A phenylalanine on a loop of the Capnocytophaga lipocalin-like domain-containing protein marked the site addressed here, which otherwise consisted largely of strands bearing hydrophobic, hydroxyl and acidic side chains. Variants of a 123-residue nanobody were compared at this site. All structures and binding outcomes were computational estimates, and none was measured.

Target sequence: MRKLVGLAAVLALMGACSKKNASLEGNWKIGTITVNGKTQPLDDCTQKTYLSFGKDSITYHSFVAFDNCKENISSLAYVATSDSIKVTNELKRIERSHYQIKGDTLTITDEAEIRGQKLVSKVKLIRMTSDK

Starting nanobody: EVQLVESGGGLVQPGGSLRLSCAASGFTLGDADNGWFRQAPGQEREFVALILPDVDLEDYSDSARGRFTISRDNAKNTVYLQMNSLKPEDTGVYFCAAIDAFWYYLGNYSYYWGQGTQVTVSS

Predicted starting complex, target first:
């Protein structure tokens, strides 16, 4: 037991010591948005929004209230590190966001300053299961 | 159908002023973020000014700040760009956009573009 535990512990520790970055790939339904800690209301159209992260691109399935809740689908290239996402936007500019995955929750955080006012936004998205 | 039509472009001398207009149809302009963008010959389209719905919040590019003013007239369903102290570097096609406000929080914008109006600043 102790000899086997020692050998198994070394193998398990080497396997368990592999840094596991939770995968961005998959489908993520919009959950909540906060700005400076205040929860933002979402209309019925926007609540249908979900993101599909592929290997090299994000596909946005937005539902736009001012366009009669019509689905608008767009895809943009992205690159991710362990804690940030860089998106090349439609104007070919790079937008950088921080992200964190805890369980089935993805949180994307941006900071901006508009007219001297600091805005910290957090978008929480929930992983969608492919099975249901 | 969402539709945006820009007007008010033209030829102007350095130091001059122009007022661009963008008339929206098929939706209520105040229900979206509205912006002005420009594209100089051989360049990518770039941000100029943004106005958010239902808040007194505008944003400007560094090159526009202090010289340009974005505004909206909800009764006319129209957004404006007042451009003062114009420089040759301001030459380009100016596009109006209606923007899905949700995408601001995700570092991406989904744009509904007008056809553009030419602004030329030359001696």
């Amino acid at each position: 037991m102790r000899k086997l535990v020692g050998l198994a512990a070394v193998l398990a520790l080497m396997g368990a010591c592999s840094k596991k970055n939770a995968s961005l790939e998959g489908n993520w339904k919009i959950g909540t948005i906060t700005v400076n800690g205040k929860t933002q209301p979402l209309d019925d159209c926007t609540q249908k929004t979900y993101l599909s992260f592929g290997k090299d691109s994000i596909t946005y399935h937005s539902f736009v209230a001012f366009d009669n809740c019509k689905e608008n689908i767009s895809s943009l290239a992205y690159v991710a590190t362990s804690d940030s996402i860089k998106v090349t936007n439609e104007l070919k500019r790079i937008e950088r966001s921080h992200y964190q995955i805890k369980g089935d929750t993805l949180t994307i955080t941006d900071e901006a300053e508009i007219r001297g006012q600091k805005l910290v936004s957090k978008v929480k998205l929930i992983r969608m299961t492919s099975d249901k | 159908e969402v539709q945006l039509v820009e007007s008010g472009g033209g030829l102007v001398q350095p130091g001059g002023s122009l007022r661009l207009s963008c008339a929206a149809s098929g939706f209520t302009l105040g229900d979206a973020d509205n912006g002005w963008f420009r594209q100089a010959p051989g360049q990518e389209r770039e941000f100029v000014a943004l106005i958010l719905p239902d808040v007194d919040l505008e944003d400007y590019s560094d090159s526009a700040r202090g010289r340009f003013t974005i505004s909206r007239d909800n009764a006319k369903n129209t957004v404006y760009l007042q451009m003062n102290s114009l420089k040759p570097e301001d030459t380009g096609v100016y596009f109006c956009a209606a923007i899905d406000a949700f995408w601001y929080y995700l570092g991406n914008y989904s744009y509904y573009w007008g056809q553009g109006t030419q602004v030329t600043v030359s001696s």

Residues were numbered sequentially along each chain, not by an antibody scheme. In the starting design, which served as the first lead, binder V2, F27, A32, A98 and Y112 gathered around target F66 and D67, while much of CDR3 lay across the strands.

In round 1, the CDR3 mutation N108I left predicted affinity essentially unchanged. Isoleucine kept the asparagine's contact with target Y60 but not L76, and binder W103 lost its hydrogen bond to target S62. The mutation was not retained.

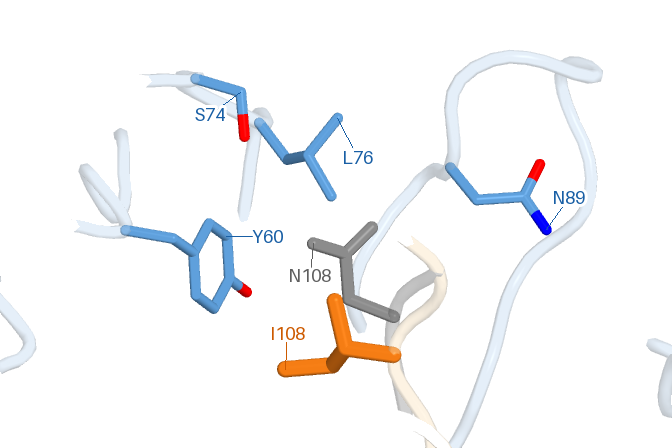
N108I near target Y60 and L76, with the old side chain in gray, the new in orange and target residues in blue. Here and below, any dashes link polar atoms that lie close in one sampled model; only those that persist from model to model count as bonds in the text.

Round 2 combined F27L in CDR1 with W103Y in CDR3, and predicted affinity decreased. F27 had rested against target F66, while W103 had touched target T49, L51 and Y60 and hydrogen-bonded to S62. The variant could not be placed reliably, and neither mutation could be blamed individually.

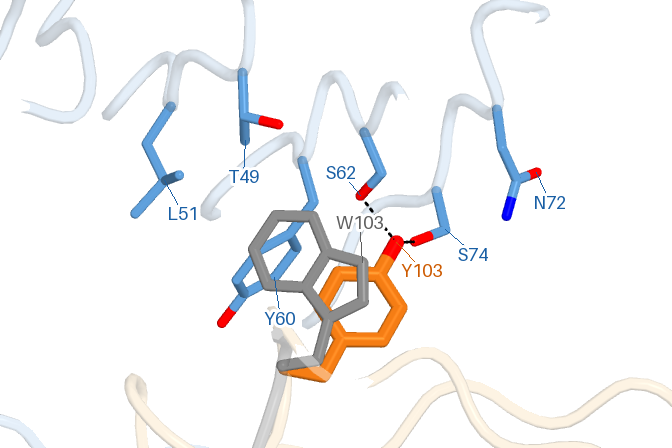
W103Y near target T49, L51, Y60 and S62.

Y111F, in round 3, made little difference to predicted affinity. Without its hydroxyl, this CDR3 ring still lay against target E90 and also reached L91, and the backbone of binder E58 gained a hydrogen bond to target R115. The starting design remained the current lead.

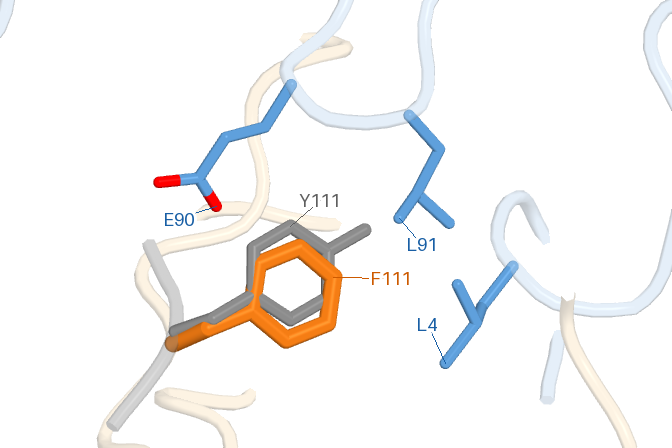
Y111F beside target E90 and L91.

The round 4 variant, Y105L in CDR3, was expected to bind about as well as the current lead. Tyrosine had covered target I33, V35 and S121, whereas leucine only grazed D110. The contacts did not explain this tolerance, and the tyrosine was kept.

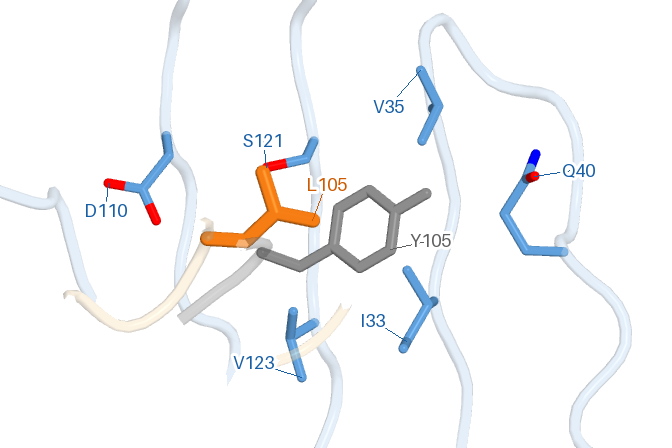
Y105L near target I33, V35, D110 and S121.

With Y105R and Y112L together in round 5, predicted affinity decreased. No dependable binding geometry emerged. The pair removed one CDR3 ring from target I33 and V35 and another from F66 and D67, along with a hydrogen bond to D67; either loss may have mattered.

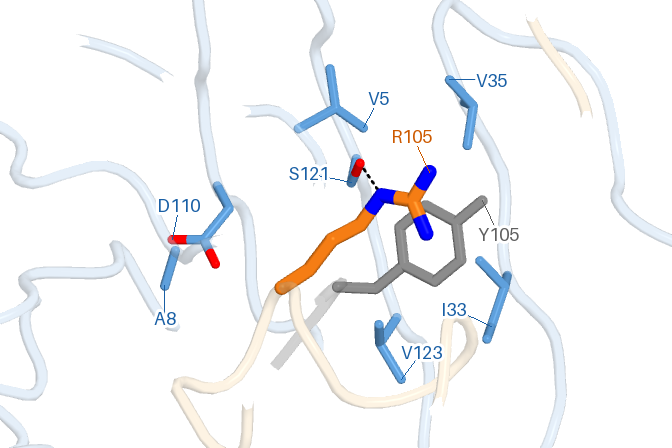
Y105R near target I33, V35 and S121.

Round 6 introduced D100W, which was expected to give a weaker binder. The CDR3 aspartate had sat against target V64, and the variant's placement was uncertain. There may have been too little room for an indole.

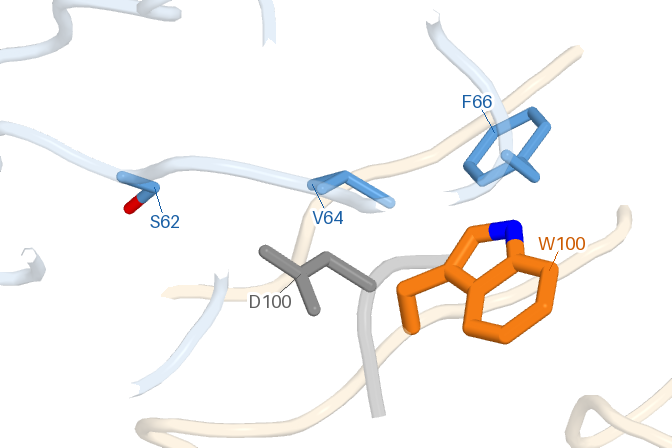
D100W near target S62, V64 and F66.

In round 7, G107K increased predicted affinity. Glycine had only brushed target E95, whereas lysine extended from CDR3 to both E95 and D110. A positive charge between two carboxylates plausibly accounted for the gain, and this variant became the current lead.

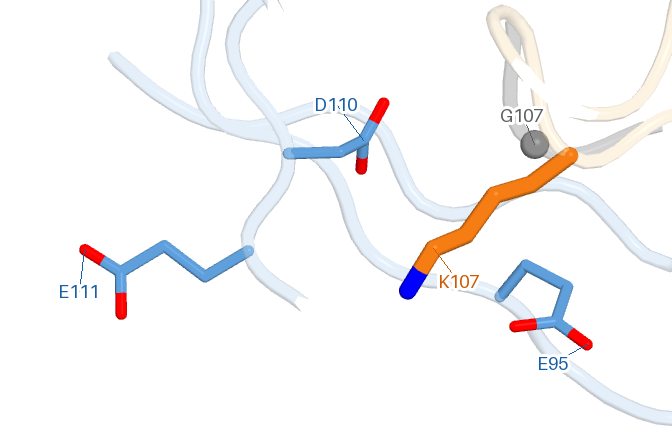
G107K beside target E95 and D110.

F27V, in round 8, lowered predicted affinity, and the variant had no reliable pose. A short aliphatic side chain probably could not replace the aromatic contact with target F66, a reading also consistent with the leucine in round 2.

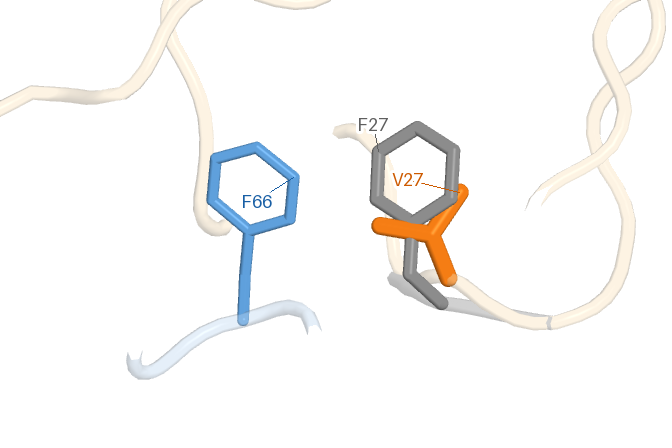
F27V beside target F66, with the variant laid onto the earlier design's pose.

Round 9 tested Y109N in CDR3, and predicted affinity held steady. Tyrosine had scarcely reached target E90; asparagine contacted both L76 and E90, and binder K107 formed a salt bridge with target E95. These additions brought no evident benefit, and the mutation was set aside.

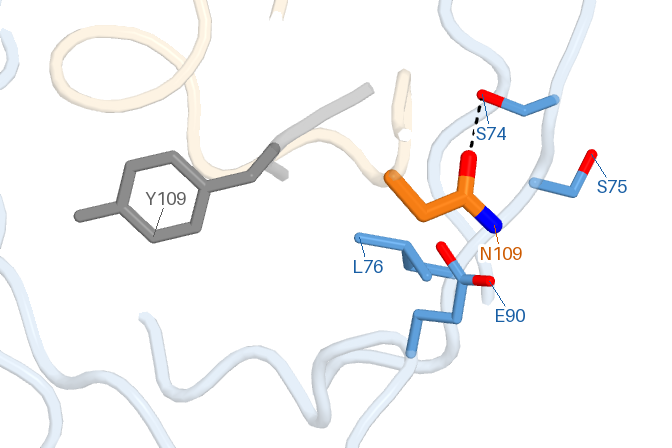
Y109N near target L76 and E90, with the old binder laid onto the new pose.

The Y104I variant of round 10 was expected to be a stronger binder and became the current lead. Both side chains made only glancing contact from CDR3 to target I114, so local packing did not explain the gain. A new hydrogen bond from binder Y112 to target N72 suggested an indirect effect on the loop.

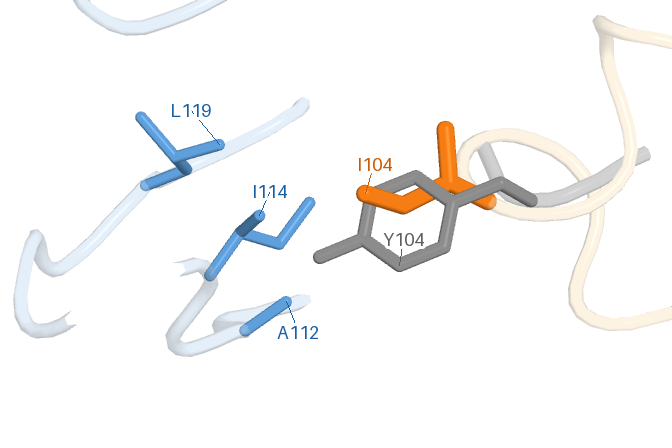
Y104I near target A112, I114 and L119.

Round 11 paired N108W with Y111Q, and predicted affinity decreased sharply. N108 had touched target Y60 and L76 and hydrogen-bonded to S74. Tryptophan kept Y60, reached target I58, I85, V87 and I108 and bonded to S97, but the binder shifted position. Glutamine largely gave up the tyrosine's packing against target E90 and L91. The indole may have displaced the binder, although the two effects were not separated.

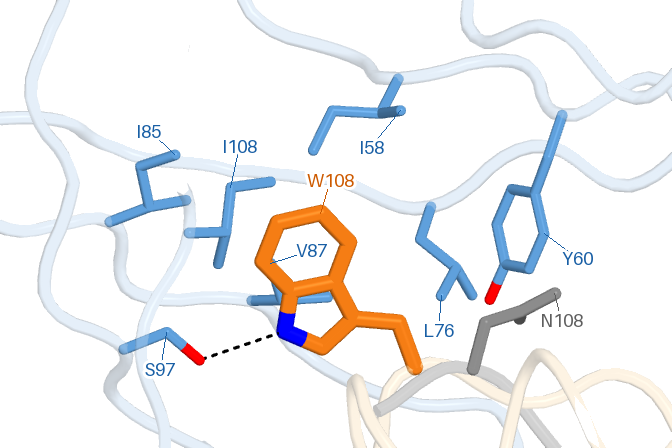
N108W among target I58, Y60, I85, V87 and S97.

S110D, in round 12, was expected to yield a weaker binder. This CDR3 aspartate hydrogen-bonded to target S62 and N72, which serine had only skimmed. However, binder Y111 lost target L91, and binder Y112 lost its bond to N72. Those losses, or the cost of desolvating a carboxylate, may have outweighed the new bonds.

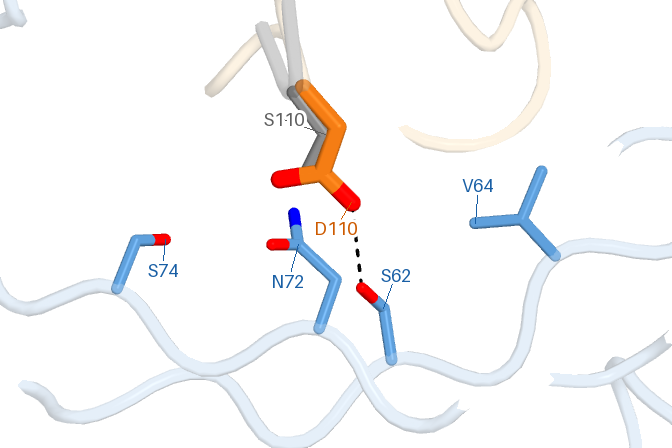
S110D near target S62 and N72.

In round 13, A101P had no appreciable effect on predicted affinity. The CDR3 alanine had made no consistent contact, and proline only just reached target F66. The current lead was unchanged.

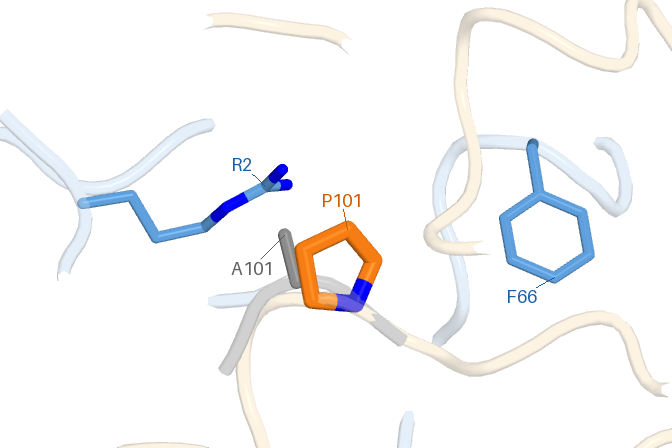
A101P beside target F66.

Round 14 combined A101P with W103D, and predicted affinity increased. Proline now sat against target F66. W103 had no stable contact in the current lead, and aspartate lightly touched target S62. Binder L57 gained target I114, binder Y109 gained N89, and the binder L106 backbone bonded to target Y60, although other contacts lapsed, including that of binder Y112 with N72. Because A101P alone had been neutral, the gain appeared to require W103D, perhaps because removing the indole let CDR3 resettle. Both mutations were carried forward.

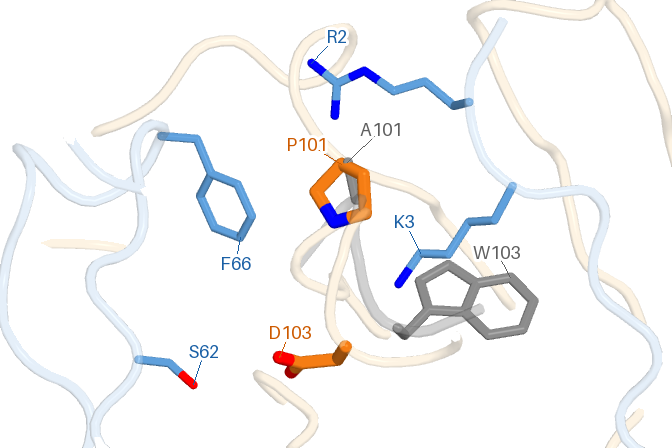
W103D and A101P near target S62 and F66.

The round 15 pair, N108Y and S110E, reduced predicted affinity. Tyrosine preserved the contacts with target Y60 and S74 and added L76, but glutamate lost the serine's bond to target N72 and approached E90. Binder Y109 also left target N89 and E95. Charge repulsion was a plausible cause, though neither mutation was tested alone.

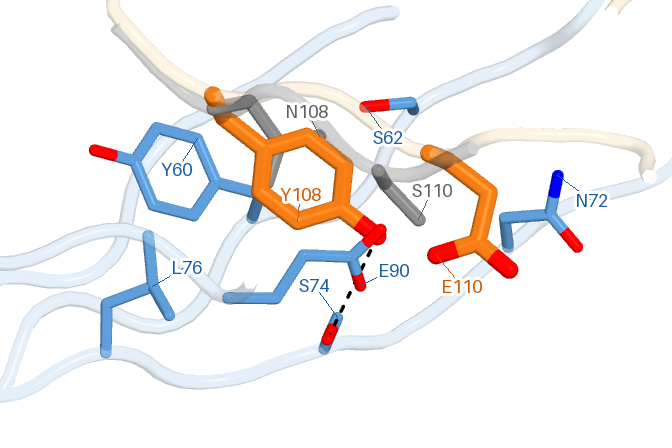
N108Y and S110E near target Y60, N72, S74 and E90.

In round 16, P101N with Y109N was expected to make a weaker binder. Position 101 lost target F66, and binder L106 lost target L51. N109 kept target N89 and exchanged E95 for L76 and E90, bonding to the E90 backbone. The earlier neutrality of Y109N pointed tentatively to loss of the proline, but that lead had been different.

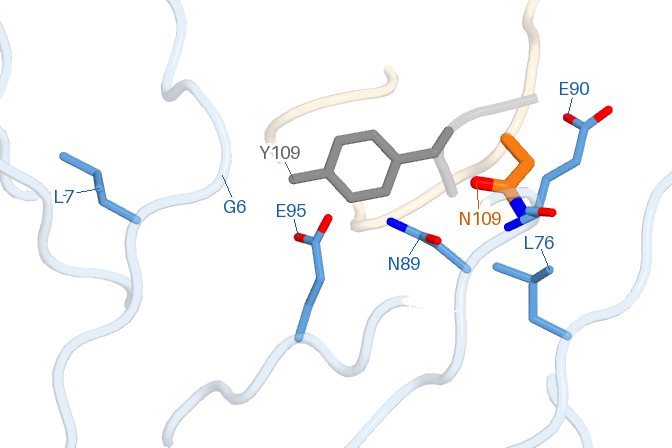
Y109N near target L76, N89, E90 and E95.

Round 17 introduced D54S and D59V in CDR2, and predicted affinity rose. Position 54 had no lasting contact before or after. D59 had grazed target V5, whereas valine settled against target I114. This hydrophobic pairing, or the reduced negative charge, may have offset the lost packing of binder K107 and Y111 on target E95 and L91 and the lost bond from binder W113 to target E90. Both mutations were retained.

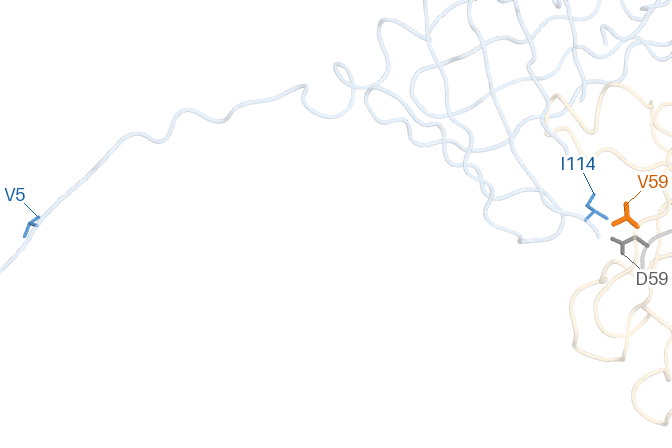
D59V near target V5 and I114.

With D31P in round 18, predicted affinity decreased. Both CDR1 residues made only marginal contact with target F66, while binder Y105 lost target S121. Proline may have constrained the loop unfavorably, but the local contacts offered no explanation.

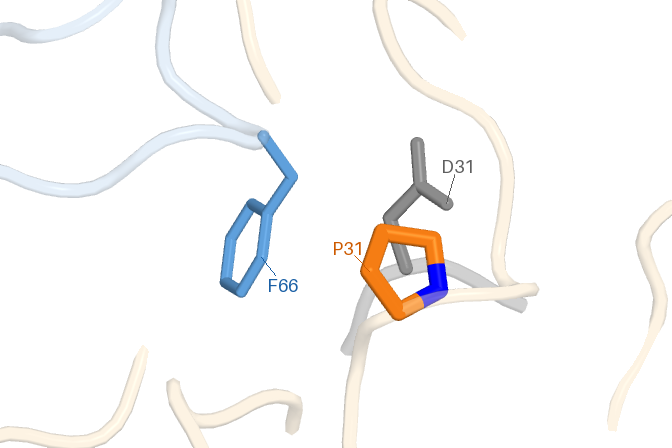
D31P beside target F66.

The best design was that of round 17, carrying D54S, D59V, A101P, W103D, Y104I and G107K. It was expected to be a far stronger binder than the start, and its interface was modelled with confidence.

Final nanobody: EVQLVESGGGLVQPGGSLRLSCAASGFTLGDADNGWFRQAPGQEREFVALILPSVDLEVYSDSARGRFTISRDNAKNTVYLQMNSLKPEDTGVYFCAAIDPFDIYLKNYSYYWGQGTQVTVSS

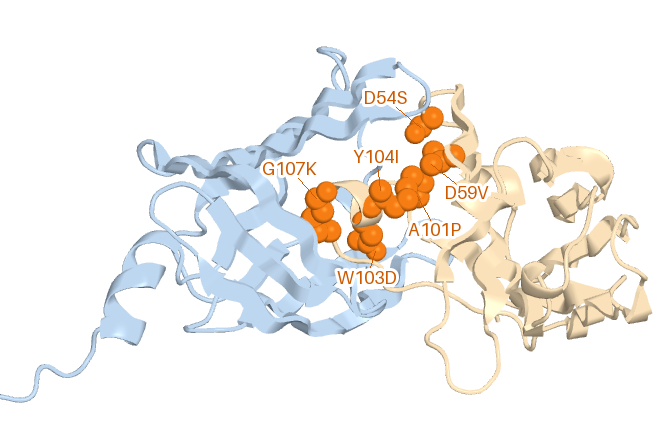
The final complex, with the target in pale blue, the binder in pale orange and side chains differing from the start as orange spheres.

Overall, the predictions favored a binder that enclosed target F66 with aromatic residues at 27 and 112 and placed a lysine at 107, which in the final model formed salt bridges with target E95 and D110. Binder F102, Y105 and L106 covered the hydrophobic surface around target I33, V35, L51 and V123, although leucine was tolerated at 105. Compact polar residues at 103, 108 and 110 supplied hydrogen bonds to target S62 and S74. Isoleucine was preferred to tyrosine at 104, and two pairs were favored jointly: P101 with D103, and S54 with a V59 facing target I114. The predictions disfavored valine at 27, proline at 31, tryptophan at 100, acidic residues at 110 and, most strongly, tryptophan at 108 combined with glutamine at 111.